Mutating a minibinder against a Tol-pal system protein

The target, a Tol-pal system protein from Pseudomonadota: MRSRLVIAIALFLFISNSYAQDPNDDLEDRIRSLEAAVATLDTRLATRTTTGAGSLDTSVAGLSVQHRIDDLERQVENLARRMTTLQRQVDQAGRDASSAIREAEAARRDARDALMRAR

The 65-residue starting binder: MSEKEEEKLLKLSAQFFQKQIEILQLMLELYSVPPDSPEAKRIRKKIKKVAAKQEKIFKKIIKVL

Predicted starting complex, target first:
Amino acid sequence: MRSRLVIAIALFLFISNSYAQDPNDDLEDRIRSLEAAVATLDTRLATRTTTGAGSLDTSVAGLSVQHRIDDLERQVENLARRMTTLQRQVDQAGRDASSAIREAEAARRDARDALMRAR
Amino acid sequence: MSEKEEEKLLKLSAQFFQKQIEILQLMLELYSVPPDSPEAKRIRKKIKKVAAKQEKIFKKIIKVL
């Protein structure tokens, strides 16, 4: 269950990242393919939840695989959290850079105008 | 979906997120340099290379789905 959510988050962030880098690419077709894949995944998860409840393997080999899967899920969740925080920092840095460019342009105009008055 | 497929998807997802973090870190660096500098060009090229690797990981994820 958790692995499907993490994969859906990864697909959503891949779309957002591709837009930021190259808006001229065939990203619209990739976005449609991703949306279809996410919808297919949601349907498969809903079906699996209805039919697959309680299939627990208690053998030693099954417990080892389950521990590896649980560890990987925690790792992926931690990476997804770091990524979300970092995305917010990048968005803020982009807005700050745009504002700084506009303020520098205004300061250059003000300095030029002051120079003209002084002459 | 088998346990083997689930483990493979989780490993690929971790690789995908690691590449996304690399791209975001490079974007922070990009915003800290002058926009038309040679440094900005080098950083954009690095972003494109990491994004290409991330796209290969994404295609593998789709094949398992």
């Amino acid at each position: 269950m958790r692995s499907r959510l993490v994969i859906a988050i990864a697909l959503f962030l891949f779309i957002s990242n591709s837009y930021a880098q190259d808006p001229n690419d065939d990203l619209e077709d990739r976005i449609r393919s991703l949306e279809a894949a996410v919808a297919t995944l949601d349907t498969r998860l809903a079906t699996r939840t209805t039919t697959g409840a309680g299939s627990l393997d208690t053998s030693v080999a099954g417990l080892s695989v389950q521990h590896r899967i649980d560890d990987l899920e925690r790792q992926v969740e931690n990476l997804a959290r770091r990524m979300t925080t970092l995305q917010r920092q990048v968005d803020q840095a982009g807005r700050d850079a745009s504002s700084a460019i506009r303020e520098a342009e205004a300061a250059r105009r003000d300095a030029r105008d002051a120079l003209m008055r002084a002459r | 979906m088998s346990e083997k497929e689930e483990e493979k998807l989780l490993k690929l997802s971790a690789q995908f997120f690691q590449k996304q973090i690399e791209i975001l870190q490079l974007m922070l660096e990009l915003y800290s340099v002058p926009p038309d500098s040679p440094e900005a060009k080098r950083i954009r090229k690095k972003i494109k290379k990491v994004a290409a690797k991330q796209e290969k990981i994404f295609k593998k994820i789709i094949k398992v789905l």

In the starting model, the binder's first helix lay along a target helix from V65 to G94, covering a hydrophobic stripe bordered by charged residues. Both binder helices also met the target's greasy N-terminal helix. All structures and binding effects here were computed, not measured. Mutations always name binder residues, and each variant was built on the best design so far, the working design.

The first variant was E3M/M27K/I62E. E3 had rested against target V65 and I69, M27 against V90, and I62 had grazed L11 and A37. The variant was predicted to perform better than the start and became the working design. In a shifted pose, M3 added target Q66, K27 kept V90, and E62 brushed R30 and L34. Methionine plausibly suited its hydrophobic neighbors better than glutamate, though no mutation was tested alone.

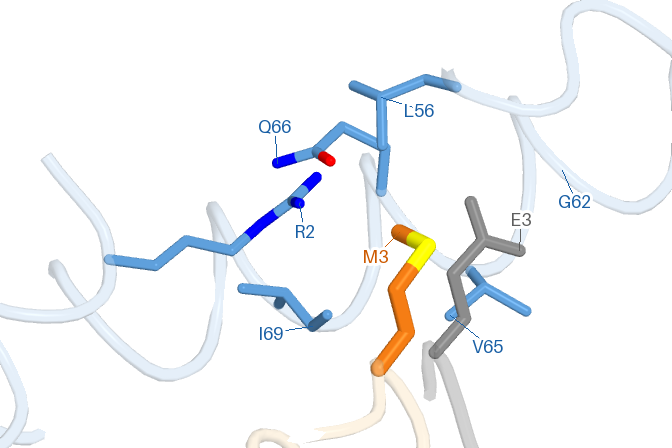
E3M near target V65, Q66 and I69, with the old side chain gray, the new one orange and target residues blue. Throughout, dashed lines are the polar contacts of just the one model drawn; the discussion ignores those that don't recur across predictions.

In E6D/L10V/L65G, three side chains were shortened. E6 had touched target I69 and formed a salt bridge with R2, L10 had covered I69, L72 and E73, and L65 had met L34. The prediction was a large regression. The pose moved, V10 lost target I69, and D6 and G65 hardly reached the target. The shorter residues probably could not span the gap.

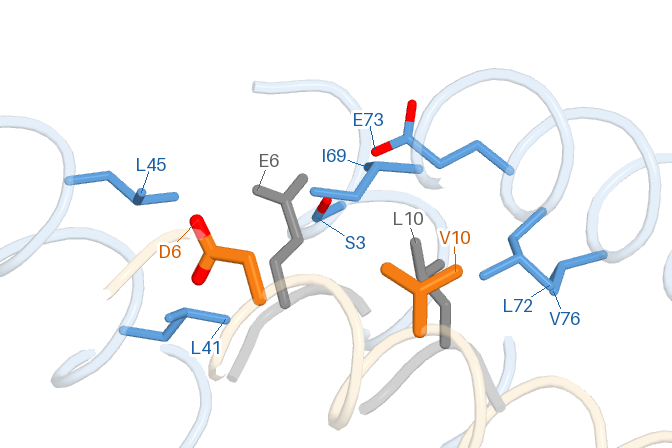
L10V and E6D with target I69, L72 and E73.

Next came S13I/I21L/K59F. S13 had only skimmed the target, I21 had contacted target L79, R82, M83 and L86, and K59 had sat near the like-charged R30. With these mutations the binder was expected to bind better, and all three were kept. I13 nestled among target A8, I9, F12 and V76, L21 gave up L79, and F59 leaned on R30. Filling a hydrophobic gap and removing a repulsion may both have helped.

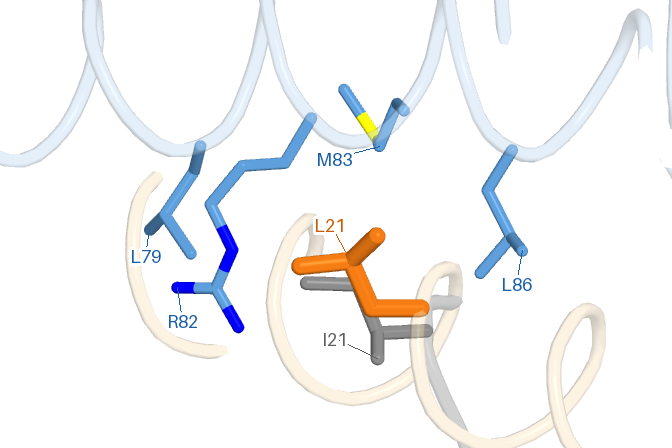
I21L beside target L79, R82, M83 and L86.

M3A/K4R/Y31F changed both ends of the first helix. M3 had touched target L56, V65, Q66 and I69, K4 had been near R68, and Y31 had covered A93, G94 and A97. The computed effect on binding was negative. A3 made only glancing contact, R4 found no steady partner, and F31 lost target A97. Thinner packing at the helix ends was a likely cause.

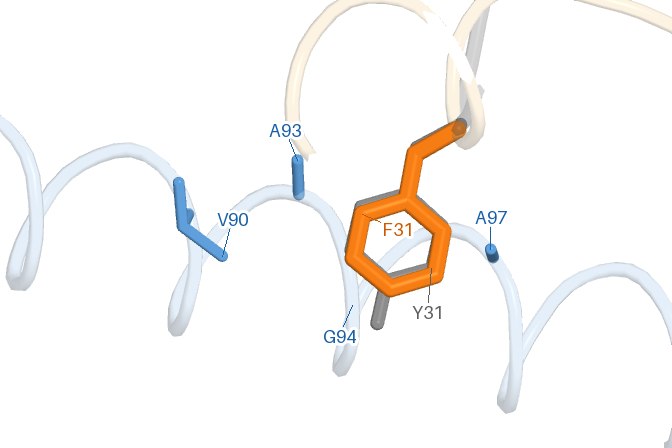
Y31F with target A93, G94 and A97.

The binder was then altered by E7Y/F16M. E7 had formed a salt bridge with target R68, while F16 had pressed on F12, I15 and S16. The modelled grip loosened. Y7 hydrogen-bonded to target R68 and touched I69 and L72, and M16 met F14 instead of the old partners. These gains apparently did not repay the lost charge pair and aromatic packing.

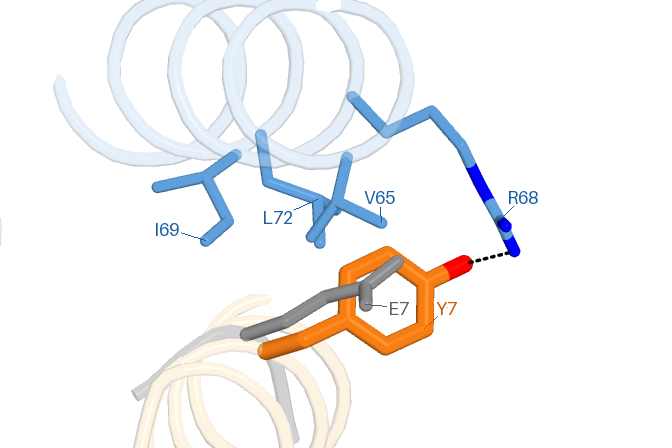
E7Y beside target R68, I69 and L72.

L24W/Q25E replaced two neighbors: L24, which had touched target L86, Q87 and V90, and Q25, which had touched L86. Carrying both mutations, the binder was predicted to be stronger, and it became the working design. W24 kept leucine's partners and added target Y19 and M83, while E25 nearly let go of L86. The large indole ring may have helped by bridging two target helices.

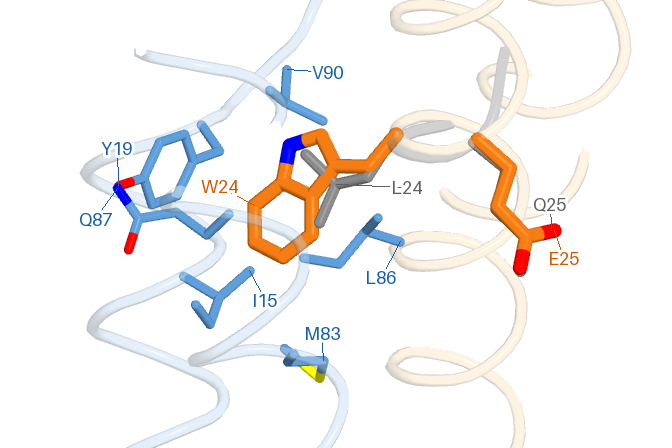
L24W and Q25E with target Y19, M83, L86, Q87 and V90.

Before M3I/Q20S, M3 had lain against target V65, Q66 and I69, and Q20 against I15. This variant performed far worse than the working design in the prediction. I3 lost target Q66, and S20 traded I15 for a hydrogen bond to Y19, which no longer touched binder W24. Isoleucine's shorter reach or the disturbed tryptophan contact could have been responsible.

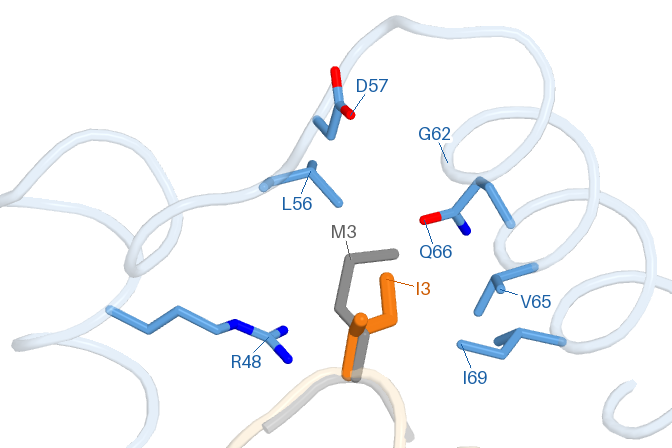
M3I near target V65, Q66 and I69.

Q18K/Y31I/F59L followed. Q18 had grazed target L79, Y31 had covered A93, G94 and A97, and F59 had rested on R30. The computed result was a step back. K18 gained firmer contact with target L79, but I31 held only A93 and L59 scarcely reached R30. The two aromatic rings probably covered these surfaces better than their branched replacements.

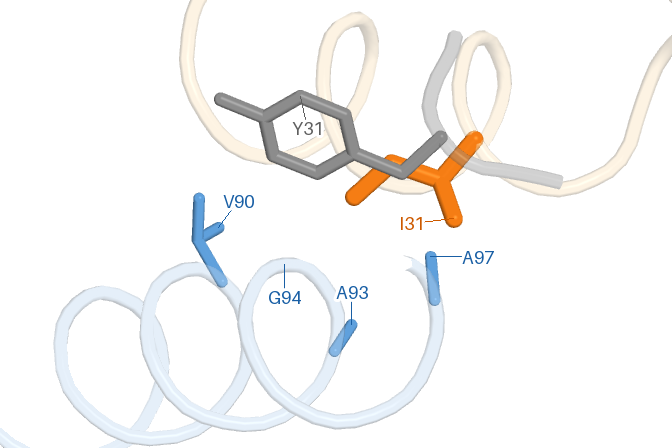
Y31I with target A93, G94 and A97.

W24M/A51Q exchanged the tryptophan spanning target Y19 and the M83 to V90 stretch, along with an alanine touching target Q21. With these changes, the binder was expected to bind worse. Q51 hydrogen-bonded to target Q21, but M24 lost Y19, and binder I23 lost target Q21. A flexible methionine seemed unable to stand in for the broad ring.

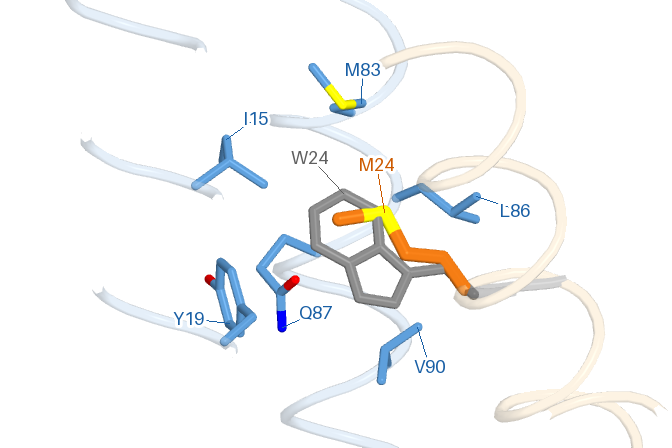
W24M among target Y19, M83, L86, Q87 and V90.

M3E/L21I/W24L restored three starting residues. M3 had touched target V65, Q66 and I69, L21 had met R82, M83 and L86, and W24 had reached across to Y19. The predicted effect was negative. E3 swapped target Q66 for R48, I21 swapped L86 for L79, and L24 lost Y19 and M83. This suggested that at least one of the undone mutations had been useful.

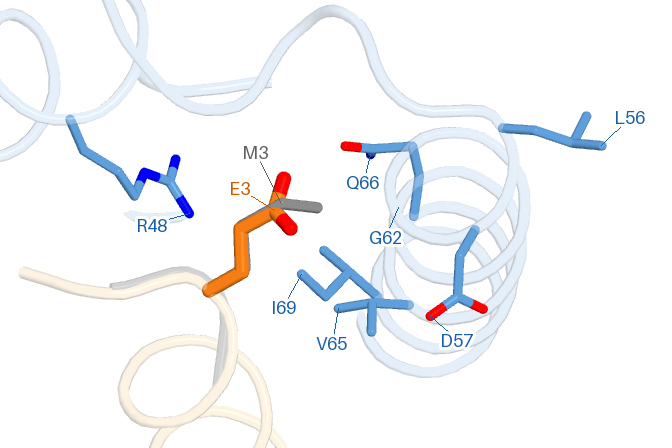
M3E near target R48, V65, Q66 and I69.

Another variant introduced K11P/E25M/K27R, where K11 had touched target L72, E25 had brushed L86, and K27 had met V90. The predicted grip weakened sharply. The binder could not be placed reliably, so there were no new contacts to interpret. Proline was the natural suspect, since it lacks the backbone hydrogen-bond donor needed within a helix.

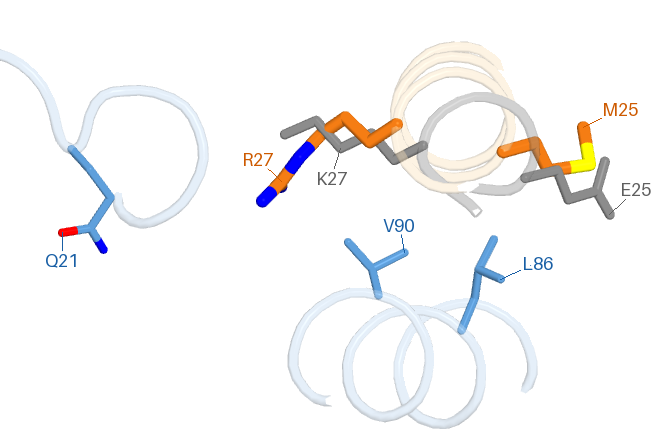
K27R and E25M with target Q21, L86 and V90.

F17H/W24H/F58L changed three aromatics. F17 had contacted target L11, F12, V76, L79 and M83, W24 had linked Y19 to the M83 region, and F58 had sat among F12, S16, L27, R30, I31 and L34. The result was modelled as a much weaker binder. H17 lost target L11 and V76, H24 lost M83 while hydrogen-bonding to Y19 and Q87, and L58 kept only R30 and L34. The polar bonds apparently could not replace so much hydrophobic burial.

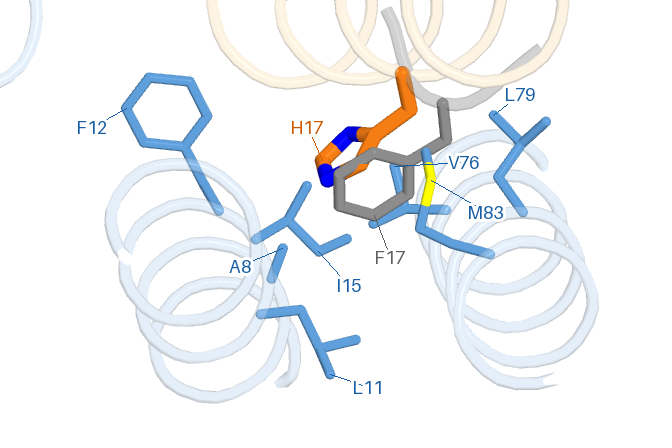
F17H among target L11, F12, V76, L79 and M83.

In I13G/L21I/W24L, two reversions accompanied removal of the side chain lodged among target A8, I9, F12 and V76. L21 and W24 had shared target M83 and L86. The variant was predicted to perform worse. The pose shifted, G13 had no lasting contact, I21 lost target L86, and L24 lost Y19 and M83. Glycine may have both left a cavity and destabilized the helix.

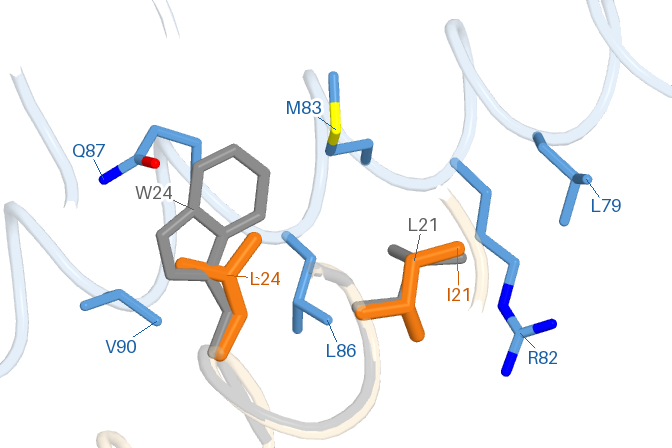
W24L and L21I near target M83, L86 and V90, with the old binder laid onto the new pose.

K4E/L9M/E25D came next. K4 had no steady partner by now, L9 had touched target L5 and I9, and E25 had skimmed L86. The prediction showed essentially no change, and the working design stayed. Each new residue repeated its predecessor's contacts or lack of them, as might be expected of two peripheral changes and a conservative hydrophobic swap.

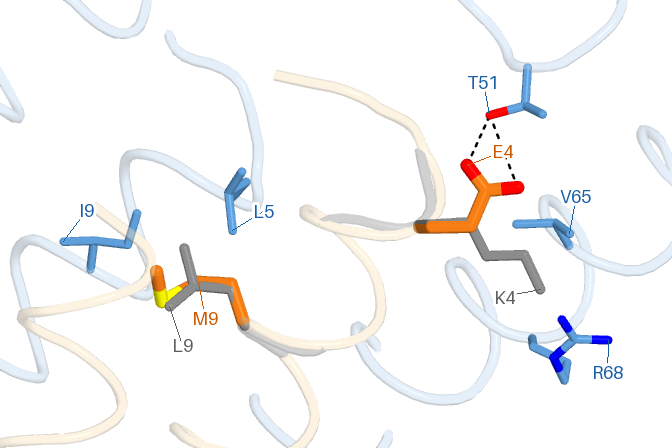
L9M and K4E with target L5, I9, V65 and R68.

Before M1Q/L10N/F58W, M1 had touched target L41, L10 had joined L5 to L72 and E73, and F58 had filled the site between F12 and L34. With these mutations, the binder was expected to bind far worse. No dependable arrangement of the complex emerged. Polar asparagine in a greasy spot, or tryptophan crowding a site that fitted phenylalanine, could explain it, but both were guesses.

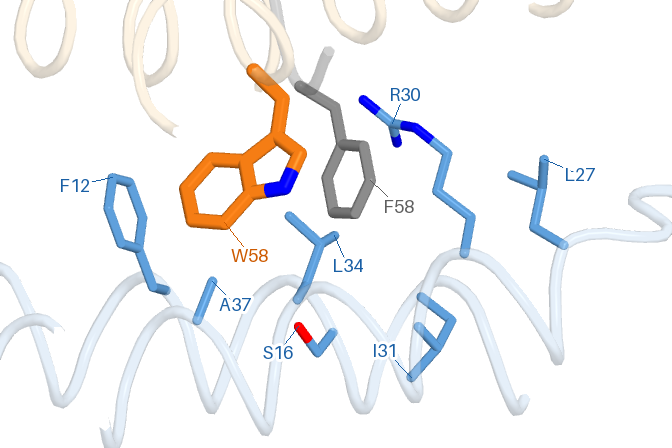
F58W with target F12, L27, R30, I31 and L34.

K4Y/L65F placed aromatics at K4, which lacked a steady contact, and L65, which had touched target I9 and L34. The computed effect was strongly negative. Y4 reached target V65 and F65 added A37 and V38, while binder L9 and I23 lost target L5 and Q21, respectively. The contacts did not explain so large a drop.

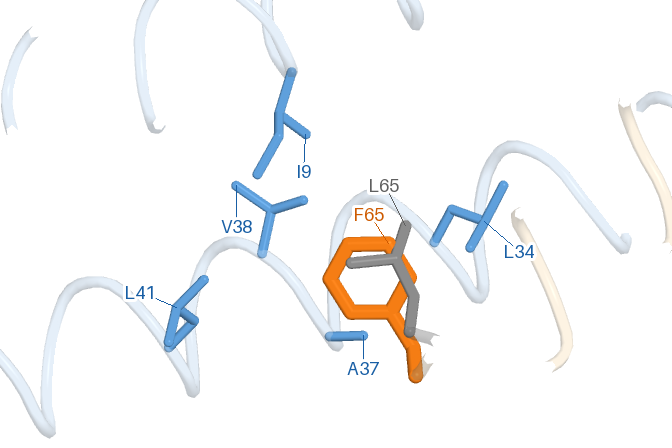
L65F near target I9, L34, A37 and V38.

The best design combined E3M/M27K/I62E, S13I/I21L/K59F and L24W/Q25E, and was predicted to bind far better than the start.

Its sequence: MSMKEEEKLLKLIAQFFQKQLEIWELKLELYSVPPDSPEAKRIRKKIKKVAAKQEKIFFKIEKVL

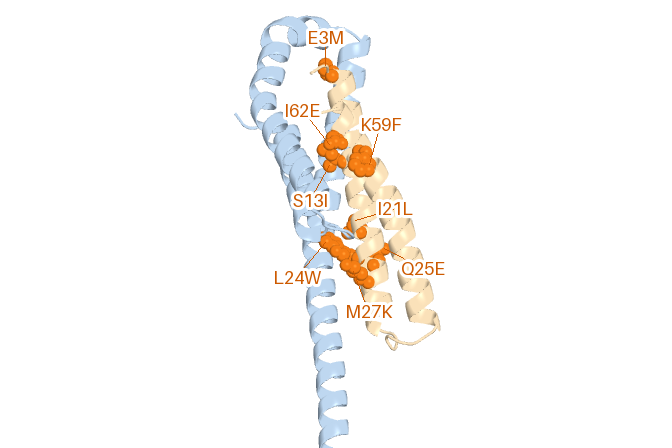
The final complex, with the target pale blue, the binder pale orange and side chains that differ from the start as orange spheres.

The predictions favored a long hydrophobic face on the binder's first helix, with L10, I13, F17 and W24 each touching two target helices. Methionine at 3, phenylalanine at 16, leucine at 21 and tyrosine at 31 extended that face. On the second helix, they favored phenylalanine at 58, between target F12 and L34, and at 59, against R30. Acidic E6, E7 and E62 paired with target R48, R68 and R30, respectively.

Binder positions 4, 9 and 25 tolerated glutamate, methionine and aspartate. The predictions disfavored variants that made the main packing residues smaller or polar, or put proline or glycine inside the first helix, and extra bulk at 58 or 65 also came with large losses. Because mutations always arrived in groups, each preference for a single position remains an inference.